Substitutions in a minibinder against steroid delta-isomerase

The starting design is a 65-residue minibinder that lays its strands across a helix of steroid delta-isomerase from Alphaproteobacteria, reaching both the loop before that helix and a nearby target strand. All the structures and binding effects described here are computed predictions, not laboratory measurements.

Target sequence: MSTPNGAAVAPPPAPAAPVLMGAARYVAFFEALTPEAVERLSDVTTPDIHFVDPFNDVVGLAALQRVFRGMYKDMDGPRFRVTHRAFDGDVCFLRWEFTGRVRRLRADWRIIGMTELRFAEDGRVRQHVDHWDAGRQFHERLPVIGALVRWVRRKAGHG

Starting binder: MDVLAVSNGKYLVALDIDRRLPNGRVRGQIYVYKDDKPEDVYTYIGKKKDAKKILEKYKKKYAKR

Predicted starting complex, target first:
């Protein structure tokens, strides 16, 4: 009786094929994102998608679409570029770079972030959790006038 | 970031390109699947244009199993 073959595998558990393919579709979708593509998010997400980032914690396709429509309302030229992808079994981790111009602040943003993805059996994303430092990016890039405007808005009830 | 894949009917061989390297090269993992479950994993470093040739090599290798 031969010993079990222990030879071929060294790294973390590999994803199931639908998860691998679903992650690839999701990354391609977001790297090619446009306002029109936001309306097709159902192609890559489940109806009950749970989406979390520093500003949002929402459930459902309609809520997710509102988040990304808001991004295009607030920014010129938002663009994602995924630089690294790794799997731990059926969990996908991304490192990405995001650039865009925040219209209200007249400021260019450049954000490095990470995302955790979990999938339905068919490879659509059911959970998307972003991690990036909104405070550092926000505080470091605020113009003096922008800070004054936020202070005034906090005091809007007196005047 | 791409996944390229080929099948021999019994096995699916997929290259998951997980980063870009200088001079048009990529790094990735080649996953060999049977019934959607991973059986073997290999590392690929090479040009993206050569990726399909390498996938066909693995497709043929696993056709003999």
């Amino acid at each position: 009786m031969s010993t079990p073959n222990g030879a071929a595998v060294a790294p973390p558990p590999a994803p199931a094929a639908p998860v691998l393919m679903g992650a690839a579709r999701y990354v391609a979708f977001f790297e090619a994102l446009t306002p029109e593509a936001v309306e097709r998010l159902s192609d890559v997400t489940t109806p009950d998608i749970h989406f979390v980032d520093p500003f949002n914690d929402v459930v459902g396709l309609a809520a997710l679409q509102r988040v990304f429509r808001g991004m295009y309302k607030d920014m010129d030229g938002p663009r994602f570029r995924v630089t690294h992808r790794a799997f731990d079994g059926d969990v996908c981790f991304l490192r990405w770079e995001f650039t865009g111009r925040v219209r209200r602040l007249r400021a260019d943003w450049r954000i490095i972030g990470m995302t955790e993805l979990r999938f339905a059996e068919d490879g659509r994303v059911r959970q998307h959790v972003d991690h990036w430092d909104a405070g550092r990016q926000f505080h470091e890039r605020l113009p003096v006038i922008g800070a004054l405007v936020r202070w005034v808005r906090r005091k809007a009830g007196h005047g | 970031m791409d996944v390229l894949a080929v099948s021999n009917g019994k096995y699916l061989v997929a290259l998951d390109i997980d980063r870009r390297l200088p001079n048009g090269r990529v790094r990735g993992q080649i996953y060999v699947y049977k019934d959607d479950k991973p059986e073997d994993v290999y590392t690929y470093i090479g040009k993206k244009k050569d990726a399909k040739k390498i996938l066909e090599k693995y497709k043929k290798k696993y056709a003999k199993r």

In the middle of the interface, binder V3 rests on a hydrophobic patch formed by target L20, M21 and A24. To one side, binder Y31, Y33, D36 and P38 follow the target from A14 to P18, with both tyrosines also reaching target L20. Binder Y33 hydrogen-bonds to the backbone of target P15, and binder D36 pairs its backbone with that of target A17. To the other side, binder D16 touches target L20 and forms a salt bridge with target R85, while binder M1 lies along target V82 to R85. This is the first baseline, and every substitution below is in the binder.

1. L12D/D36K changes a leucine that grazes target A17 and M21, and the loop aspartate that bonds to target A17 and rests against P18. Predicted binding is reduced, and the baseline stays. Neither new residue keeps a steady hold on the target. A carboxylate may be unwelcome beside the hydrophobic patch, or lysine may unsettle the loop; this design cannot separate the two.

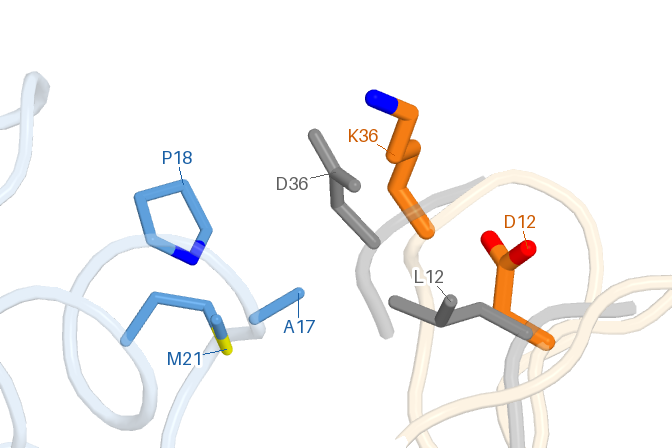
D36K and L12D near target A17, P18 and M21, with old side chains in gray, new ones in orange and target residues in blue. Here and below, any dashes link polar atoms that lie close in one sampled model; the text follows the consensus of the predictions, so the two can differ.

2. D40G removes a fourth-strand side chain that has no lasting contact with the target. The substitution is predicted to be harmless, but brings no gain and is not kept. Glycine makes no contact either, so the position probably matters little to the interface.

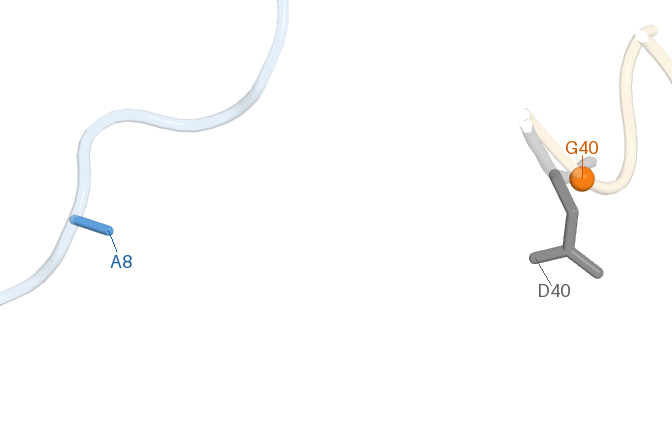
D40G, shown with target A8.

3. M1N/R19S replaces the methionine lying along target V82 to R85 and an arginine that brushes target T83 and H84. Predicted binding is essentially unchanged, and so the baseline stands. Binder N1 now sits against target A24, and S19 against target H84. The methionine's contacts seem dispensable, or else the new ones compensate.

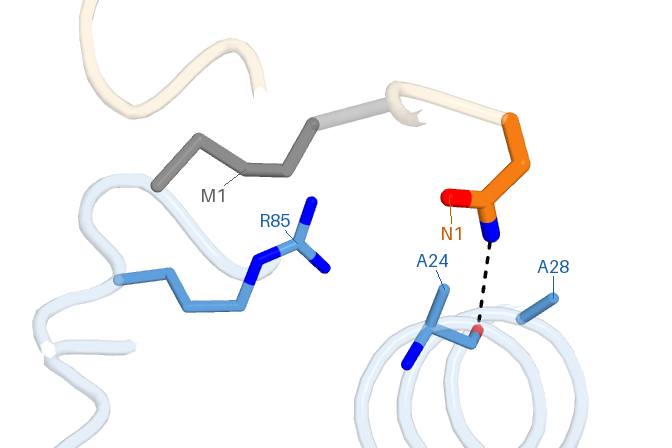
M1N with target A24, A28 and R85, the old binder overlaid on the new pose.

4. D36P/D40G pairs the earlier glycine with a proline at the loop position that meets target A17 and P18. This is predicted to destabilize the complex severely, and it is dropped. The binder can no longer be placed reliably on the target. Since D40G alone has little effect, proline is the likely cause: it lacks an amide hydrogen and restricts the backbone, either of which could prevent pairing with target A17.

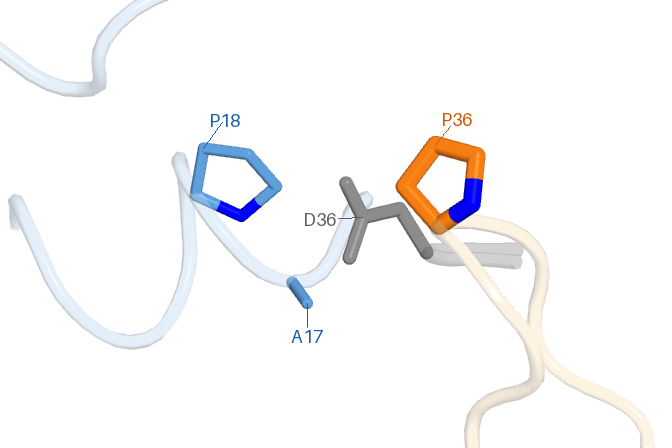
D36P beside target A17 and P18.

5. M1Y/D40V puts an aromatic ring in place of the methionine on target V82 to R85, and a valine in place of the aspartate outside the interface. The design is a poorer predicted binder and is set aside. Binder Y1 lies on target V82 and T83 and hydrogen-bonds to their backbone, but does not reach H84 or R85. These contacts do not clearly explain the loss, and either substitution could be responsible.

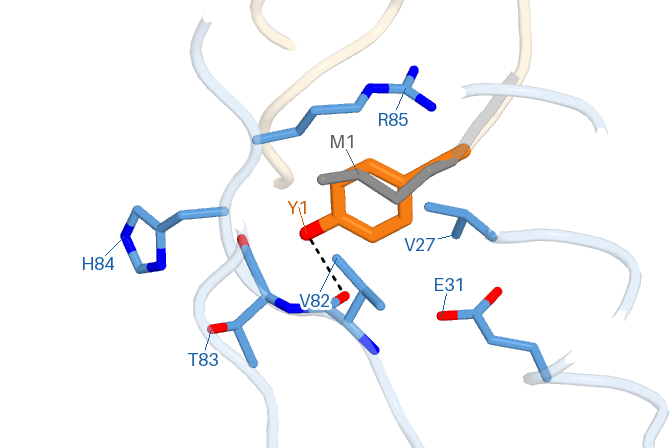
M1Y among target V27, E31 and V82 to R85.

6. A14V enlarges a second-strand alanine that only just reaches target L20 and M21. The change is predicted to diminish binding, so alanine stays. The valine does settle against both residues, but binder V3 loses its contact with target L20. I suspect that the branched side chain gains its packing at its neighbor's expense.

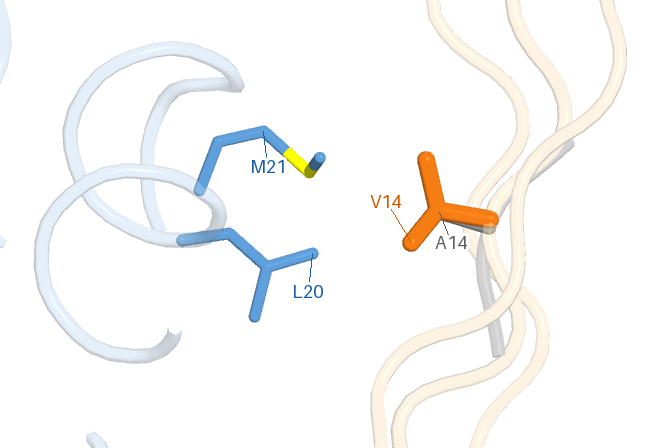
A14V next to target L20 and M21.

7. V3F/D16E enlarges the valine on target L20, M21 and A24 and lengthens the aspartate that touches target L20 and pairs with R85. Together they are predicted to be harmful, and neither is kept. Binder F3 covers the same patch, while E16 retains the salt bridge and adds packing against target R85 and F87. No lost contact accounts for the result, though the extra bulk may hold the surfaces slightly apart.

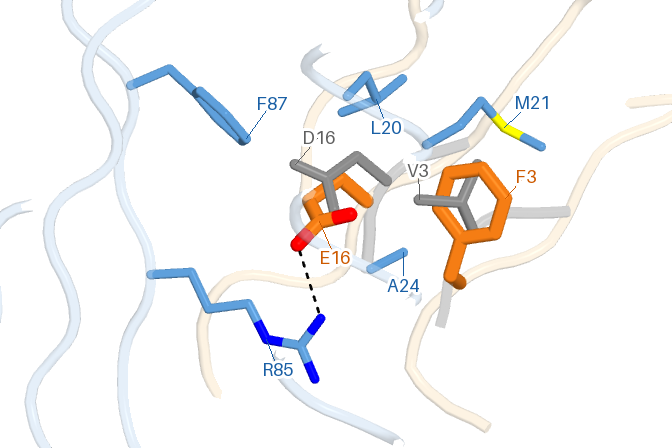
V3F and D16E with target L20, M21, A24, R85 and F87.

8. V3L adds a carbon to the valine on target L20, M21 and A24 and moves its branch point outward. Predicted binding is improved, and this design becomes the baseline. Leucine touches the same residues, and its greater reach probably lets it fit them more snugly. Elsewhere, binder D18 comes against target R85, while binder M1 lets go of target H84 and R85.

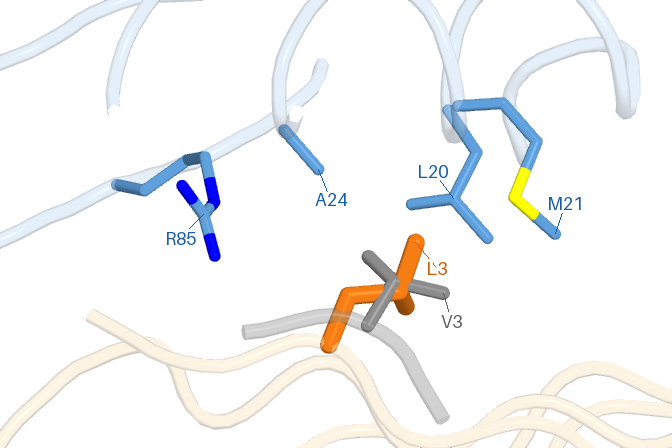
V3L with target L20, M21, A24 and R85.

9. D18Q/D36N turns two acids into amides. Binder D18 rests on target R85 and D36 on target A17 and P18, with backbone-to-backbone hydrogen bonds to R85 and A17 respectively. The pair is predicted to boost binding, and both join V3L in the baseline. The new residues make the same contacts as the old, so the gain has no visible source. Neutral amides may cost less to shield from water, but neither substitution can be credited alone.

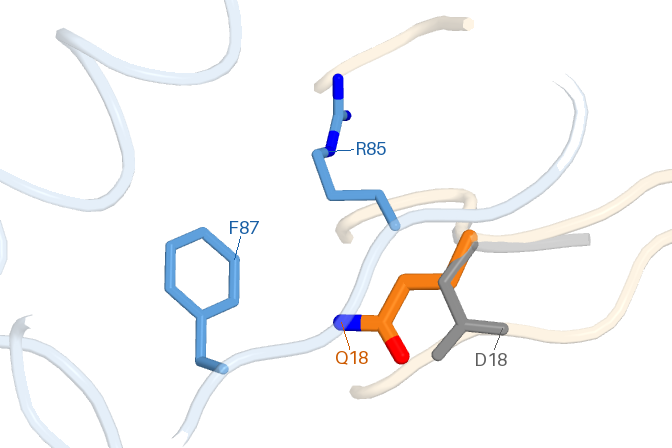
D18Q beside target R85 and F87.

10. M1D/E39K changes the first residue, which in this baseline touches target V82, H84 and R85 and has a backbone hydrogen bond with target E31, and reverses a charge outside the interface. Predicted binding stays about the same, and the baseline is retained. Neither binder D1 nor K39 engages the target steadily, which again suggests that the methionine contributes little.

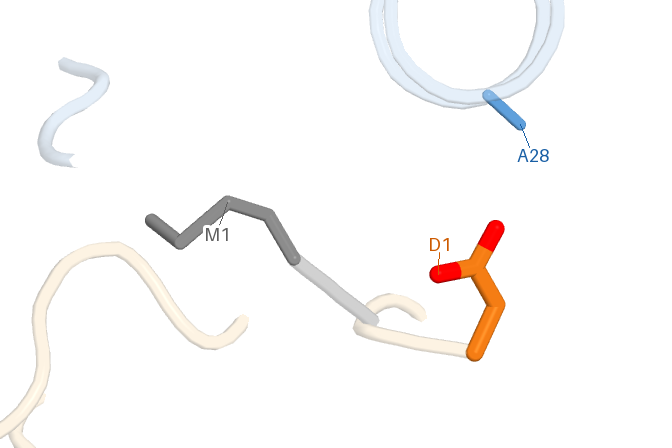
M1D near target A28, with the old binder superimposed on the new pose.

11. M1D/P38A makes the same replacement of the methionine and also changes the proline resting on target A14. This combination is predicted to stabilize the complex, and both substitutions enter the baseline. Binder D1 only skims target A28, and A38 skims target A14, but binder D2 gains a backbone hydrogen bond to target R85. That bond may underlie the gain. The contrast with design 10 hints at a role for P38A, though neither substitution is tested by itself.

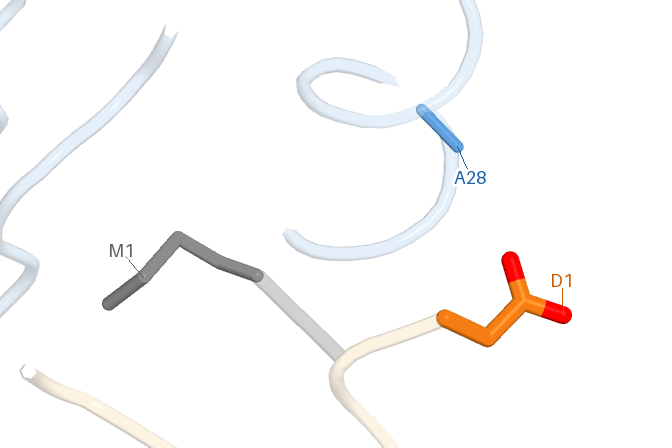
M1D and target A28, with the old binder laid over the new pose.

12. N36F/A38L puts large hydrophobic residues in place of the asparagine on target A17 and P18 and the alanine close to target A14. Predicted binding is sharply reduced, and the baseline holds. Binder L38 makes fuller contact with target A14, but F36 loses the backbone hydrogen bond, leaves target P18 and hardly meets A17. The loop's grip seems worth more than the added packing, although leucine may share the blame.

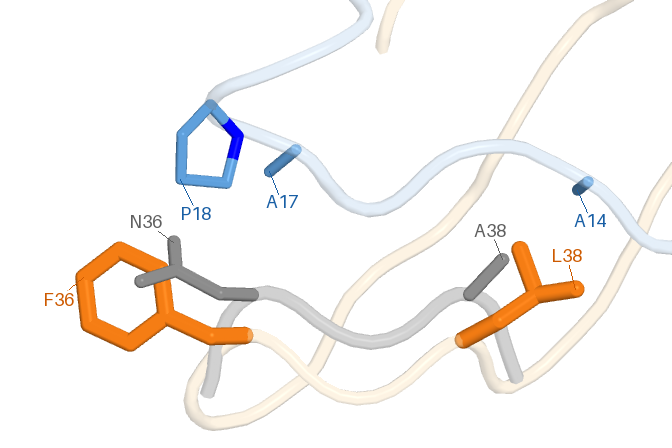
N36F and A38L alongside target A14, A17 and P18.

13. Q18M/Y31F removes polar groups from the glutamine paired with target R85 and the tyrosine covering target A14, P15 and L20. The result is a poorer predicted binder, which is not carried forward. Binder M18 keeps the backbone bond and also reaches target F87, while F31 has the tyrosine's partners. The contacts leave the loss unexplained; perhaps the amide or the hydroxyl is better suited to a partly wet edge.

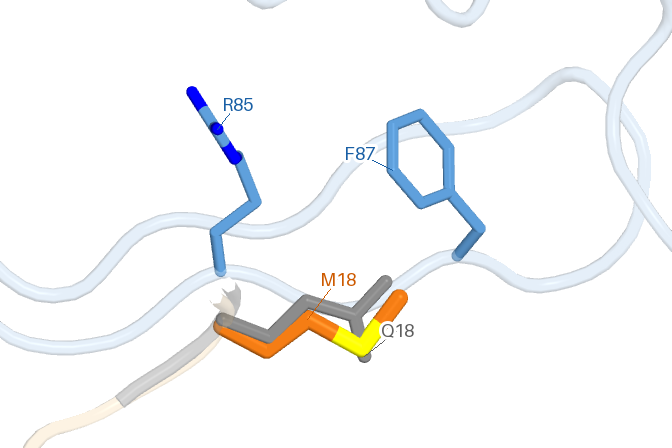
Q18M beside target R85 and F87.

14. L3W/I17E replaces the leucine on target L20, M21 and A24 and an isoleucine in glancing contact with target R85. The pair is predicted to be very harmful and is discarded. Tryptophan finds no stable seat on the patch. Binder E17 takes over the salt bridge to target R85 from D16, binder D2 loses its hydrogen bond, and binder L12 leaves target M21. New contacts join binder A5 to target M21, binder D16 to target F87 and, through a salt bridge, binder R20 to target E31. The interface appears to shift, whether from an oversized ring, a competing acid or both.

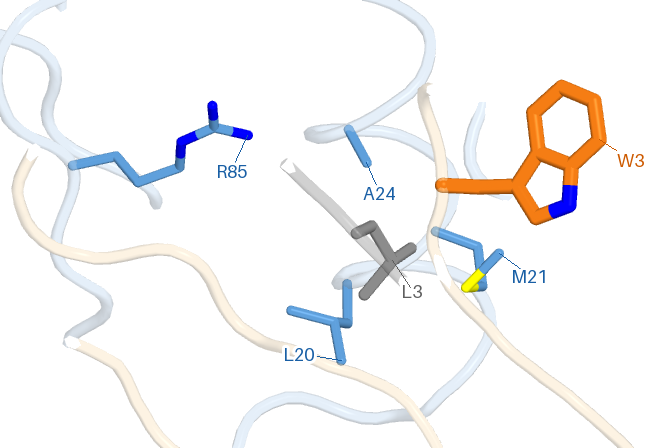
L3W with target L20, M21, A24 and R85.

15. L3A cuts the same leucine, on target L20, M21 and A24, back to a methyl group. This alone is predicted to diminish binding greatly, so leucine remains. Alanine loses touch with the patch, and although binder D16 gains target F87, target R85 loses both the hydrogen bond from binder D2 and the packing from Q18. Leucine therefore seems both to fill the patch and to position the binder against the target strand.

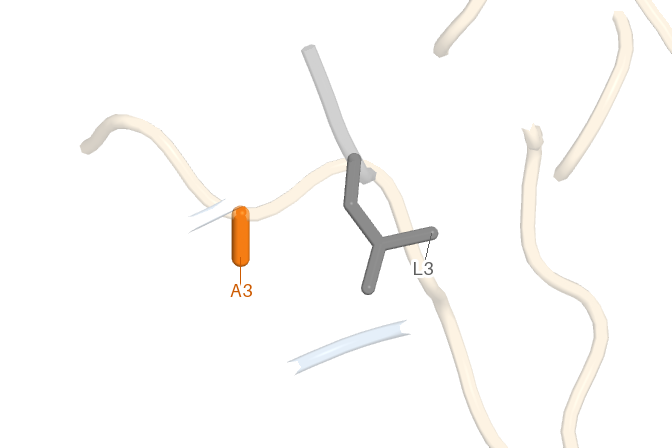
L3A, with the old binder overlaid on the new pose and no target residue near enough to draw.

16. A5S/Y42H alters positions in the first and fourth strands, neither in regular contact with the target. The substitutions are predicted to be harmless, without earning a place in the baseline. Binder S5 lightly touches target M21 and H42 stays clear, presumably too small a difference to matter.

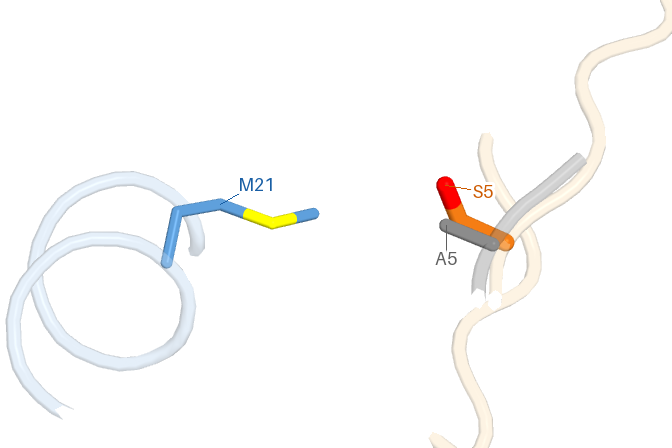
A5S near target M21.

17. V13I/K48R makes conservative changes in the binder's second strand and its helix, where neither residue holds on to the target. Predicted binding is effectively unchanged, as is the baseline. The new side chains also stay out of the interface, which probably explains the indifference.

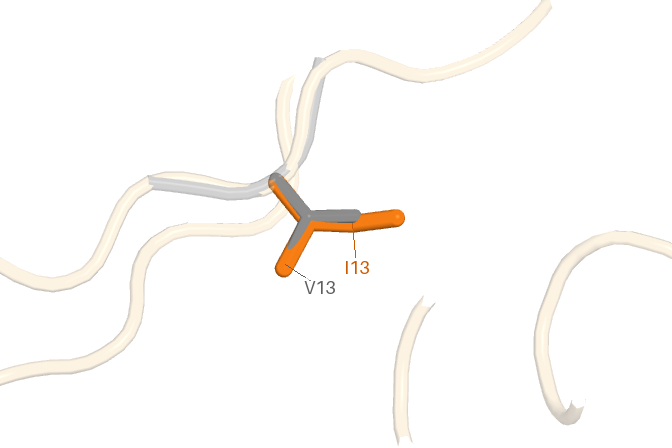
V13I, with no target residue close enough to show.

The best design overall is design 11, which carries M1D/V3L/D18Q/D36N/P38A. It is a far better predicted binder than the start, and its interface is modelled with confidence.

Final binder: DDLLAVSNGKYLVALDIQRRLPNGRVRGQIYVYKDNKAEDVYTYIGKKKDAKKILEKYKKKYAKR

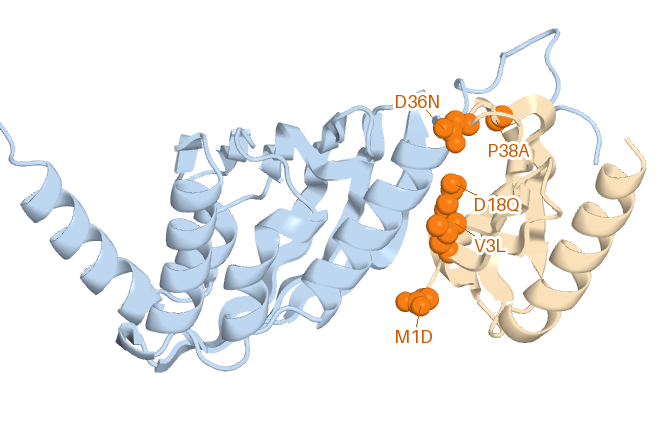
The whole final complex, with the target in pale blue, the binder in pale orange and side chains that differ from the start as orange spheres.

The predictions favor a binder that fits the hydrophobic patch at target L20, M21 and A24 and is fastened by backbone hydrogen bonds on either side. Binder position 3 calls for a medium aliphatic side chain: leucine does better than valine and far better than alanine, while aromatic rings, tried only alongside other substitutions, appear in poorer designs. Binder L12 adds contact with target M21, and binder position 14 does better as alanine than as valine.

Along target A14 to P18, the favored design keeps binder Y31 and Y33 and a short polar residue at position 36, asparagine in the best case, whose backbone pairs with target A17. Designs with lysine, proline or phenylalanine there lose that pairing and have reduced predicted binding. Target R85 anchors the other side, taking a salt bridge from binder D16 and backbone hydrogen bonds from binder D2 and Q18, so an extra acid at binder position 17 deserves caution. The binder's first residue need not be methionine, and the changes tried at its positions 13, 39, 42 and 48 show no benefit. Above all, the predictions discourage adding bulk simply to touch more of the target, since several designs gain contacts that way and still fare worse.